The site on this globin-sensor domain-containing protein from Maricaulis poses a problem of mixed chemistry. Its largely helical surface sets tyrosines, leucines and methionines beside histidines and charged side chains, so a binder has to cover nonpolar surface without burying polar groups that lack a partner.

Target sequence: MNDEARSLQREFFRIDEDVIDRVQHLKSRLMKYAETALETVFDHLIGNPDVAHYFEITDNITYLRAGMLAHCDELFSARFDEHYYEATEGMGERHAKLEFPAHVYTAAYSNMFARIVELAMADRRSFKTDDITALSRITHYDIELSMGAFYRHIMDKRAALSSDAQKIRHLVD

Starting minibinder, 71 residues: MSDDEPITFEQVDELVDMMARLSPDAFEELLQTIGHVFILALFGYGGFITQAEFRRTKAFLERLLEEDREE

Modelled complex:
């Protein structure tokens, strides 16, 4: 995706200079909330038999939290530069390549976001509506980018398999 | 590049491509042994893995892939 297309997509998500400036101002607080949120983010997922084996080794949860926290650092910097897009779209593609369940990815992200909002609203210096809507805009954009890359990989793989099947049919005819 | 420097996105992608080729049994062995590398690869978080660790991880994955071929 080129820079013009990325800029248009950010406009569709209403990510303007005010949103960017606001997130950057709040970054240190957002990182503290994210760190706390990640302590419990997988509690609801541990009982799911489809993914339980990812979490049965205690160290894996620690590294998963570290990986999610590193991505939060990139997102809340709100730079939206080439490094951000490479990291975010690459993350989505890697989940697809490794056949990680999309619904577990989106659920973990949703749980983290919800917990961040709870912590932000409970703080003595609670977030205002504009703080929450700015956070909502960038997080929905972020997951759109990673899930877009995820499903693009799946669709490209399906198209390649369909093309190969068509070629084989021609050879048999 | 120093042994202590973090790996690049390109190196993460190399590990991911190797992991994607593992059989289910080899993948379970990966999770039991160096599952943290699988988790970090999902996020592309290179700051946690050094160039030295990359070489050891790659060697381990090469062994798992070879064992899959031998069945």
């Amino acid at each position: 995706m080129n820079d013009e297309a990325r800029s248009l997509q950010r406009e569709f998500f209403r990510i303007d200079e005010d949103v960017i400036d606001r997130v950057q101002h709040l970054k240190s607080r957002l990182m503290k909330y994210a760190e706390t949120a990640l302590e419990t983010v997988f509690d609801h997922l541990i009982g799911n038999p489809d993914v339980a084996h990812y979490f049965e080794i205690t160290d894996n949860i620690t590294y998963l939290r570290a990986g999610m926290l590193a991505h939060c650092d990139e997102l809340f910097s709100a730079r939206f530069d080439e490094h951000y897009y490479e990291a975010t779209e690459g993350m989505g593609e890697r989940h697809a390549k490794l056949e990680f369940p999309a619904h577990v990815y989106t659920a973990a992200y949703s749980n983290m976001f919800a917990r961040i909002v709870e912590l932000a609203m409970a703080d003595r210096r609670s977030f205002k509506t504009d703080d929450i809507t700015a956070l909502s805009r960038i997080t929905h954009y972020d997951i759109e980018l990673s899930m877009g890359a995820f499903y693009r990989h799946i669709m490209d793989k399906r198209a390649a398999l369909s093309s190969d099947a068509q070629k084989i049919r021609h050879l048999v005819d | 590049m120093s042994d202590d420097e973090p790996i690049t996105f390109e190196q993460v992608d190399e590990l991911v491509d190797m992991m994607a080729r593992l059989s289910p049994d080899a993948f379970e062995e990966l999770l039991q042994t160096i599952g943290h590398v699988f988790i970090l690869a999902l996020f592309g978080y290179g700051g946690f893995i050094t160039q030295a660790e990359f070489r050891r991880t790659k060697a381990f994955l090469e062994r798992l892939l070879e064992e899959d071929r031998e069945e």

Nothing is measured at the bench: structures and outcomes alike are computed predictions. A script chooses each step's edits and applies them to the parent sequence, the best design so far.

At the start, binder helix 3 lays Ile39, Leu42 and Phe43 against a largely hydrophobic patch that includes target Leu64, Met68, Met91, Leu98 and Phe100. Helix 2 covers target Tyr54 with Phe27 and Leu31. On helix 1, Asp13 and Asp17 form salt bridges with target Arg94 and Lys97, respectively.

## Step 1

With p.Phe9Val, p.Phe38Leu and p.Gly44Leu, the design comes out behind in the prediction. In the parent sequence, Phe9 rests on target His83, Glu86 and Ala87, Phe38 meets target Tyr54 and Leu98, and loop residue Gly44 grazes target Arg94. The variant has no reliable placement, so lost aromatic surface and a crowded loop are only possible explanations.

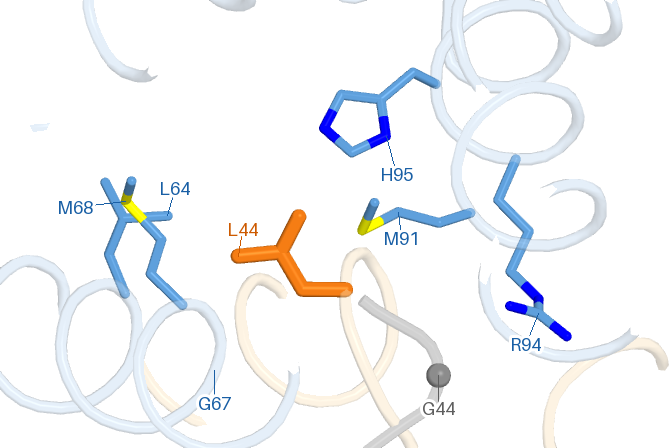
The p.Gly44Leu variant is laid onto the parent pose near target Met68, Met91, Arg94 and His95, with the old residue gray, the new one orange and the target blue. Dashes in these pictures mark polar contacts in a single prediction; only those that persist from model to model count as bonds in the text.

## Step 2

The predicted effect of p.Phe9Glu, p.Phe27Ser and p.Phe38Tyr is negative. The new contacts are uncertain, but binder Glu9 would bring an acid near target Glu86, and Ser27 would withdraw a ring from target Tyr54. Binder Tyr38 adds a hydroxyl that may be awkward to bury.

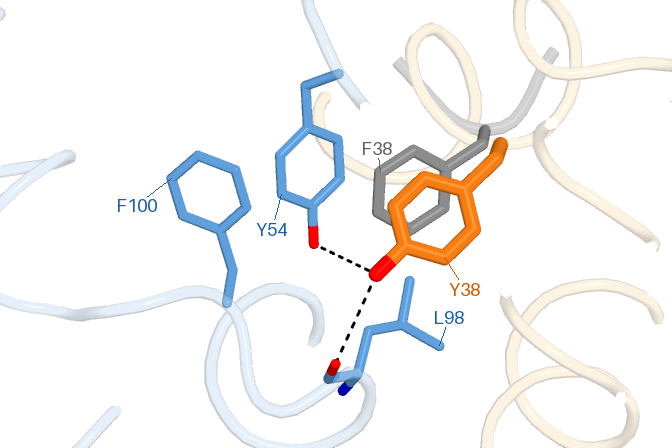
Binder p.Phe38Tyr is shown with target Tyr54, Leu98 and Phe100.

## Step 3

Together, p.Gly35Asn, p.Leu40Val and p.Leu42Trp are expected to reduce affinity. In the parent's helix 3, Gly35 skims target Asn60 and Leu40 leans on target Tyr63. Leu42 nestles against target His95, Leu98 and Phe100, with a backbone hydrogen bond to that histidine. Tryptophan may be too large there, though no dependable complex emerges to show it.

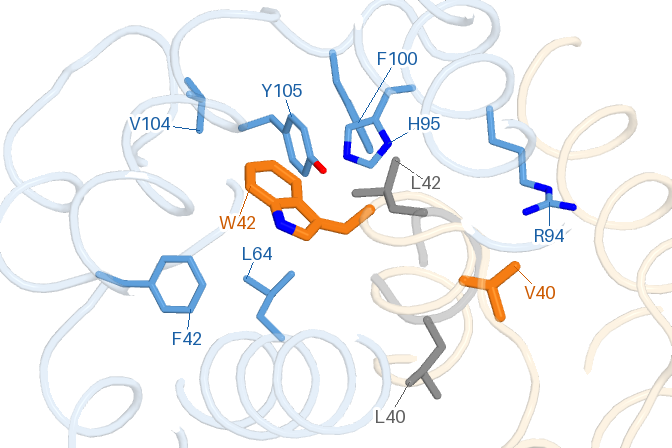
Binder p.Leu42Trp and p.Leu40Val appear with target Leu64, His95, Phe100 and Tyr105.

## Step 4

Combining p.Glu28Asp, p.Gln32Asn and p.Leu42Gln puts the design far behind in the prediction. The first two shorten helix 2 side chains that reach target His53, only just, and Ile57. The third puts an amide where leucine meets target Leu98 and Phe100, plausibly at a cost in shedding water. The variant cannot be placed with confidence.

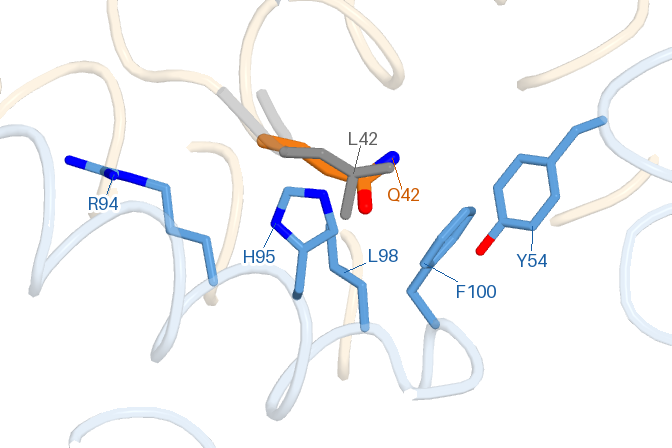
Target Tyr54, His95, Leu98 and Phe100 are drawn around binder p.Leu42Gln.

## Step 5

For p.Phe9Met, p.His36Phe and p.Leu42Tyr, the predicted effect is strongly negative. Binder His36 originally lies against target Tyr63 and hydrogen-bonds through its backbone to target Asn60. Phenylalanine could in principle do both, so the ring lost at binder position 9 or the bulk added at 42 may matter more. Without a settled pose, this remains conjecture.

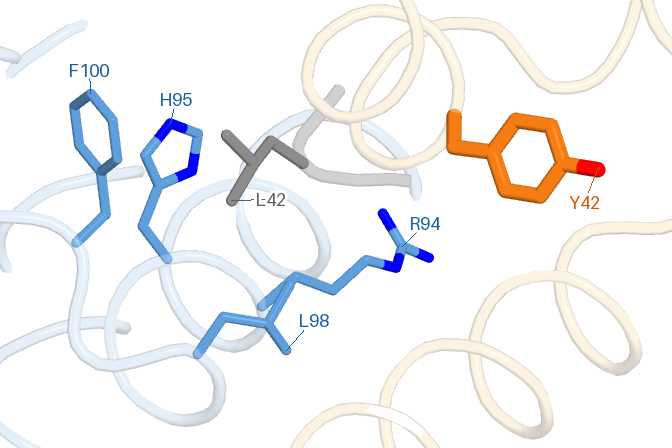
The p.Leu42Tyr variant is overlaid on the parent pose beside target Arg94, His95, Leu98 and Phe100.

## Step 6

The edits p.Leu42Ala, p.Phe43Met and p.Phe48Leu are expected to reduce affinity. In the parent sequence, Phe43 touches target Leu64, Gly67, Met68 and Met91, while loop residue Phe48 has no lasting partner. The new arrangement is unresolved, but alanine at 42 would probably leave a gap beside target Leu98 and Phe100.

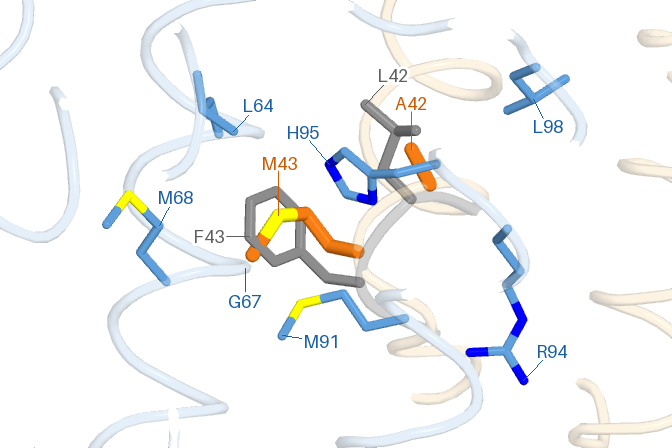
Binder p.Phe43Met and p.Leu42Ala are shown with target Leu64, Met68, Met91, His95 and Leu98.

## Step 7

A variant carrying p.Phe9Leu, p.Gln32Tyr and p.Leu42Gln comes out far behind in the prediction. It has no trustworthy binding geometry. Glutamine at binder position 42 has now fared badly with different companions, which suggests, without isolating the cause, that a polar group suits target Leu98 and Phe100 poorly.

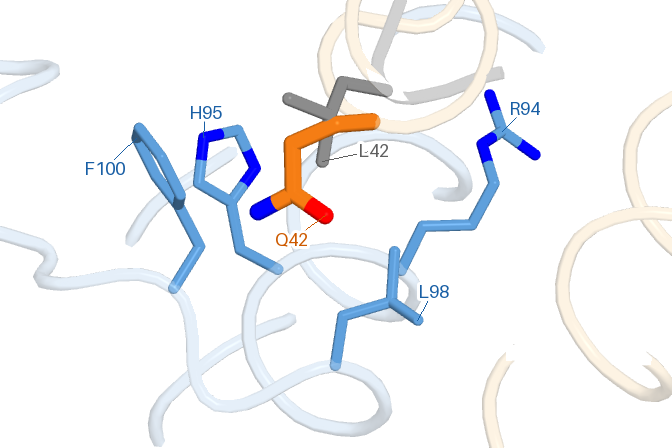
Binder p.Leu42Gln appears beside target Arg94, His95, Leu98 and Phe100.

## Step 8

With p.Val12Leu, p.Leu40Met and p.Gly44Ser, the design comes out ahead in the prediction and becomes the parent sequence. Binder Leu12 stays on target Arg94 and Met40 on target Tyr63, where longer side chains may fit more closely. Ser44 turns a glancing contact with target Arg94 into a backbone hydrogen bond.

Elsewhere, binder Phe43 trades target Met91 for His95, Asp13 loses its salt bridge, and Tyr45 leaves target Ala70. No single edit can be credited with the net gain.

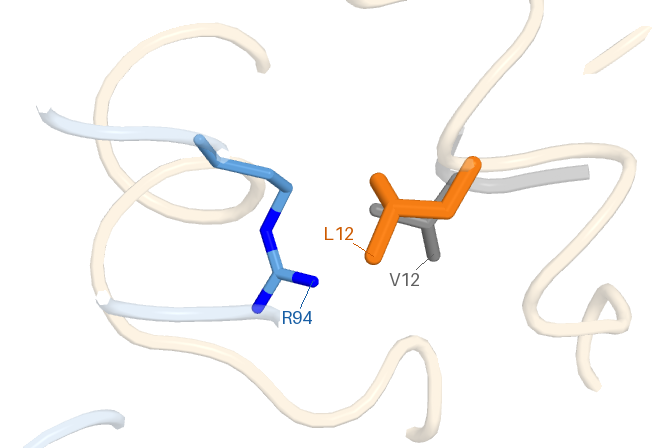
Binder p.Val12Leu is shown with target Arg94.

## Step 9

The set p.Leu31Val, p.His36Val and p.Leu42His is expected to reduce affinity sharply. The replaced residues cover target Tyr54, Tyr63 and the patch around Leu98, and their successors cannot be located reliably. Valine is short and less suited to helices, while histidine brings polarity to a greasy contact; either could contribute.

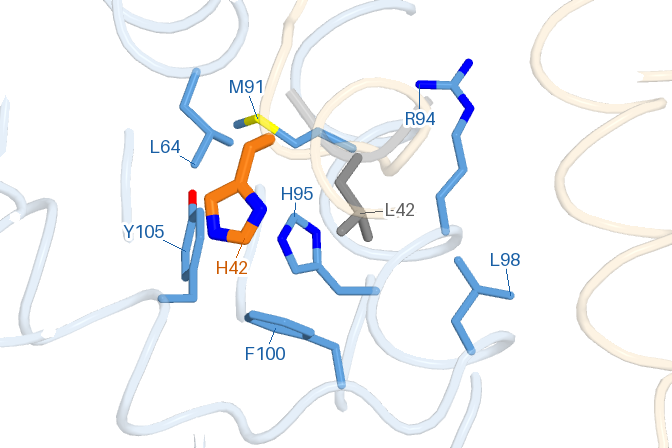
Binder p.Leu42His is drawn among target Met91, His95, Leu98 and Phe100.

## Step 10

The predicted effect of p.Glu28Gln, p.Leu42Phe and p.Phe43Leu is strongly negative. The parent's Glu28 only brushes target His53, whereas Leu42 and Phe43 share target His95 and Phe100. Swapping these two preserves their combined hydrophobicity, yet no convincing complex results, hinting that shape matters at each position.

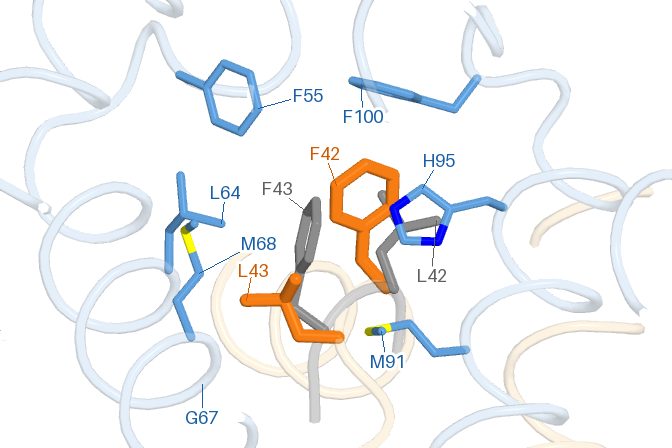
Binder p.Phe43Leu and p.Leu42Phe appear with target Leu64, Met68, His95 and Phe100.

## Step 11

Introducing p.Leu31Ile, p.Ala41Glu and p.Phe43Leu leaves the design far behind in the prediction. Binder Ala41 hydrogen-bonds to target Arg94 through its backbone, so a glutamate side chain there need not reach the arginine. Isoleucine reshapes the contact with target Tyr54, and leucine at 43 may fall short of target Met68. The modelled pose is too uncertain to separate these ideas.

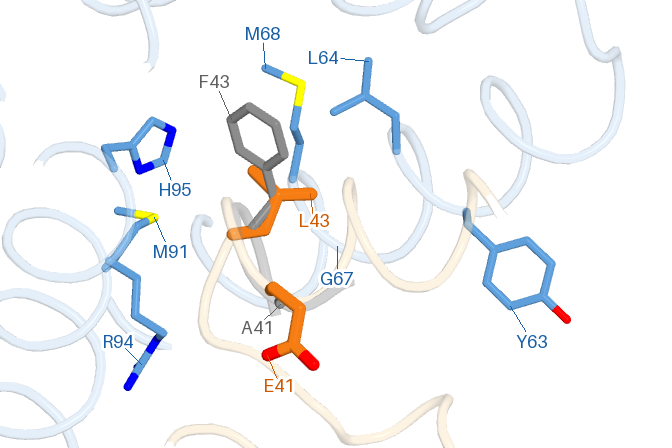
Target Leu64, Met68, Arg94 and His95 are drawn with binder p.Phe43Leu and p.Ala41Glu.

## Step 12

Together, p.Met19Gln, p.Gln32Leu and p.Ala41Gly are expected to reduce affinity greatly. The parent's Met19 and Gln32 make only marginal contact with target Leu98 and Ile57, and the variant has no clear placement, so contacts do not explain the loss. Glycine may loosen helix 3 where its backbone bonds to target Arg94.

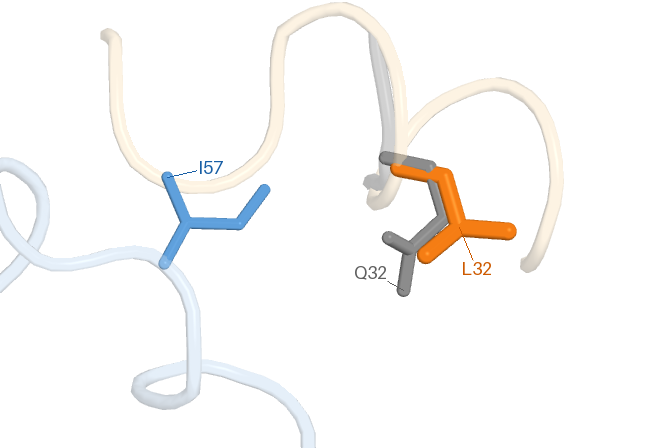
The p.Gln32Leu variant is superimposed on the parent pose beside target Ile57.

## Step 13

Together, p.Met40Phe, p.Phe43Met and p.Arg56Glu are expected to enhance affinity, and all are carried forward. Binder Phe40 offers an aromatic face to target Tyr63. Met43 keeps target Leu64 and Met68 while exchanging His95 and Phe100 for Gly67 and Met91, perhaps because a flexible chain follows this surface better. The same edit lost in step 6, but in an earlier parent and alongside p.Leu42Ala.

Binder position 56, on helix 4, has no steady partner before or after. Asp13 regains its salt bridge and Ser44 engages target Ala87, while binder His36 loses its bond to target Asn60, and binder Tyr45 and Phe48 leave target Ala87 and Ala66.

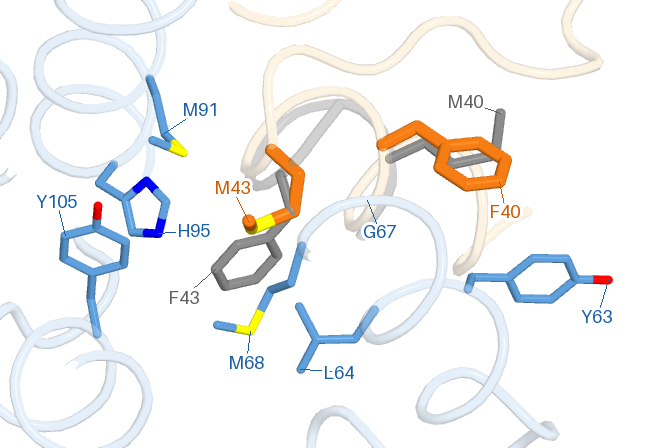
Binder p.Phe43Met and p.Met40Phe are shown with target Tyr63, Leu64, Met68 and Met91.

## Step 14

For p.Glu28Gln, p.Gly35Leu and p.Phe48Met, the predicted effect is strongly negative. In this parent sequence, Glu28 hydrogen-bonds to target His53, Gly35 sits just within reach of target Asn60, and Phe48 has no regular contact. Leucine may not fit where glycine allows close approach, consistent with asparagine in step 3, though neither variant docks convincingly.

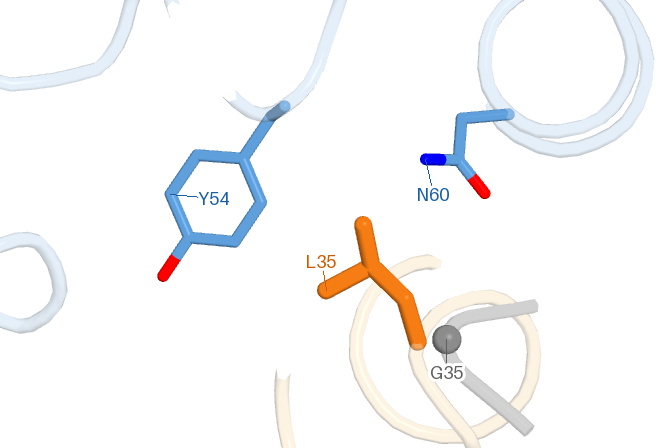
Binder p.Gly35Leu appears with target Tyr54 and Asn60.

## Step 15

A variant carrying p.Met1Val, p.Gln32Arg and p.Tyr45Ala comes out far ahead in the prediction and is the new parent sequence. Binder position 1 still lacks a stable contact, and Arg32 touches target Ile57 less than glutamine does. Tyr45 covers target Ala66, Gly67 and Ala70, whereas Ala45 merely grazes Gly67, and binder Phe48 now settles on target Ala70. Removing the tyrosine may let the loop seat more comfortably, but the contacts alone do not explain so large a gain.

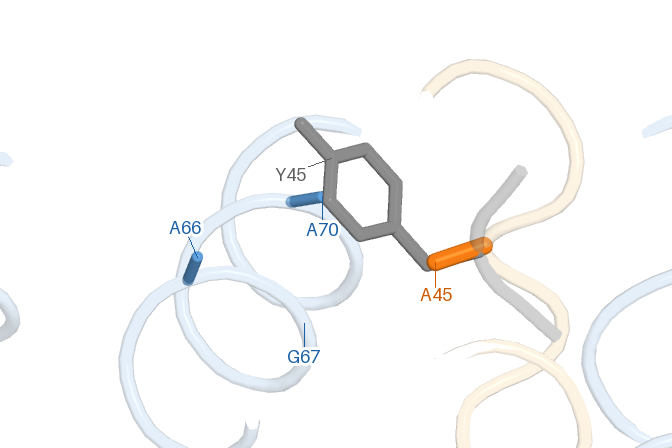
Binder p.Tyr45Ala is shown with target Ala66, Gly67 and Ala70.

## Step 16

The edits p.Ala26Ser, p.Glu28Arg and p.Ile39Met are expected to reduce affinity sharply. Binder position 26 has no steady contact either way. Arg28 removes a like-charge pairing with target Glu56 but finds no partner. Met39 keeps target Asn60 and Leu64 while losing Tyr63, and binder Leu31, Leu42 and Met43 lose target Tyr54, Leu98 and Met91, respectively. Isoleucine's compact branch may help seat the surrounding interface.

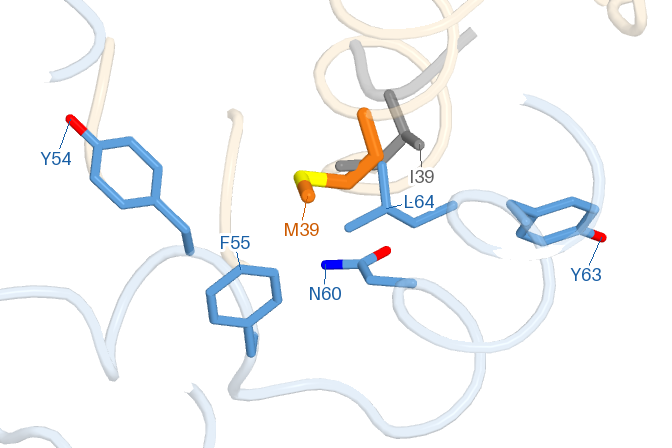
Binder p.Ile39Met is drawn with target Tyr54, Asn60, Tyr63 and Leu64.

## Step 17

With p.Glu28Arg, p.Leu31Ala and p.Ile39Met, the design falls far behind in the prediction. Two edits recur from step 16, and alanine removes most of the side chain that binder Leu31 presents to target Tyr54. This time no credible pose remains, possibly because helix 2 loses further support.

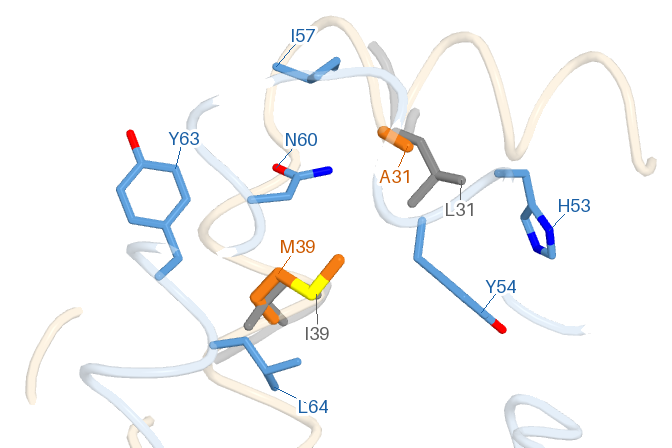
Binder p.Ile39Met and p.Leu31Ala appear with target Tyr54, Ile57, Tyr63 and Leu64.

## Step 18

The predicted effect of p.Leu31Lys, p.Phe40Leu and p.Ser44Met is strongly negative. The binder shifts, and its residues 27, 31 and 38 all leave target Tyr54. Leu40 abandons target Tyr63 for Phe55, Leu64 and Phe100. Met44 reaches target Gly67, Met68 and Met91 and bonds to Arg94 through its backbone, but lacks serine's hydrogen bonds to the target backbone at Ala87 and Met91. New contacts from binder Met19, His36 and Val37 apparently do not compensate.

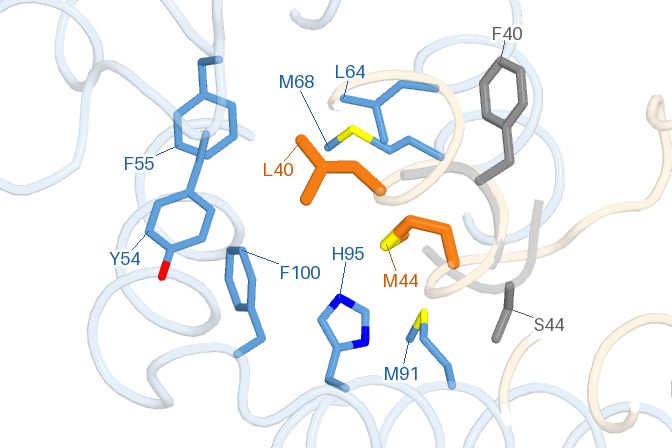
Binder p.Ser44Met and p.Phe40Leu are shown with the old binder laid onto the new pose, near target Phe55, Leu64, Met68, Met91 and Phe100.

## The resulting design

The best design comes from step 15 and is far ahead of the start in the prediction, with a confidently modelled interface. It carries p.Met1Val, p.Val12Leu, p.Gln32Arg, p.Leu40Phe, p.Phe43Met, p.Gly44Ser, p.Tyr45Ala and p.Arg56Glu.

Final sequence: VSDDEPITFEQLDELVDMMARLSPDAFEELLRTIGHVFIFALMSAGGFITQAEFRETKAFLERLLEEDREE

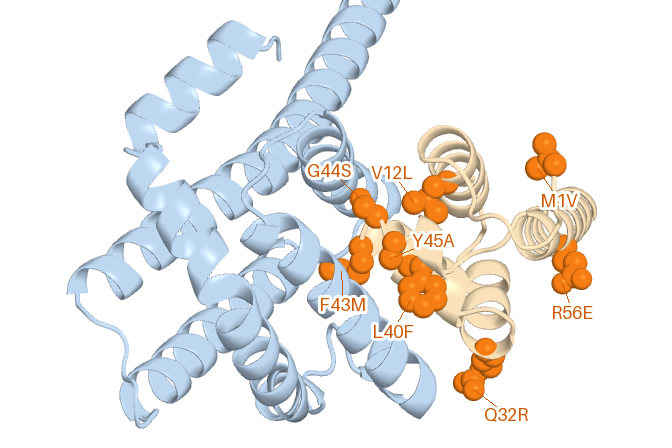
The whole final complex shows the target in pale blue and the binder in pale orange, with side chains that differ from the start as orange spheres.

## What the target wants

Because edits always arrive in groups, preferences at single positions are inferences. The predictions favor a closely fitted hydrophobic face on binder helix 3: Ile39 against target Tyr63 and Leu64, Phe40 on target Tyr63, Leu42 against target His95, Leu98 and Phe100, and flexible Met43 beside target Met68 and Met91. Binder Phe27, Leu31 and Phe38 supply nonpolar cover for target Tyr54, and Phe9 lays a ring against target His83, Glu86 and Ala87.

Around that core, the predictions favor matched polar groups and a compact loop. Binder Asp13 and Asp17 pair with target Arg94 and Lys97, with aliphatic Leu12 and Val16 alongside. A small hydrogen-bonding serine at binder position 44 and an alanine at 45 both accompany gains.

The predictions most consistently disfavor designs that replace binder Leu42, whether with a larger, smaller or more polar residue. They also argue against replacing binder Phe9, Leu31, Phe38, Ile39 or Ala41, and against adding bulk at binder positions 35 and 44.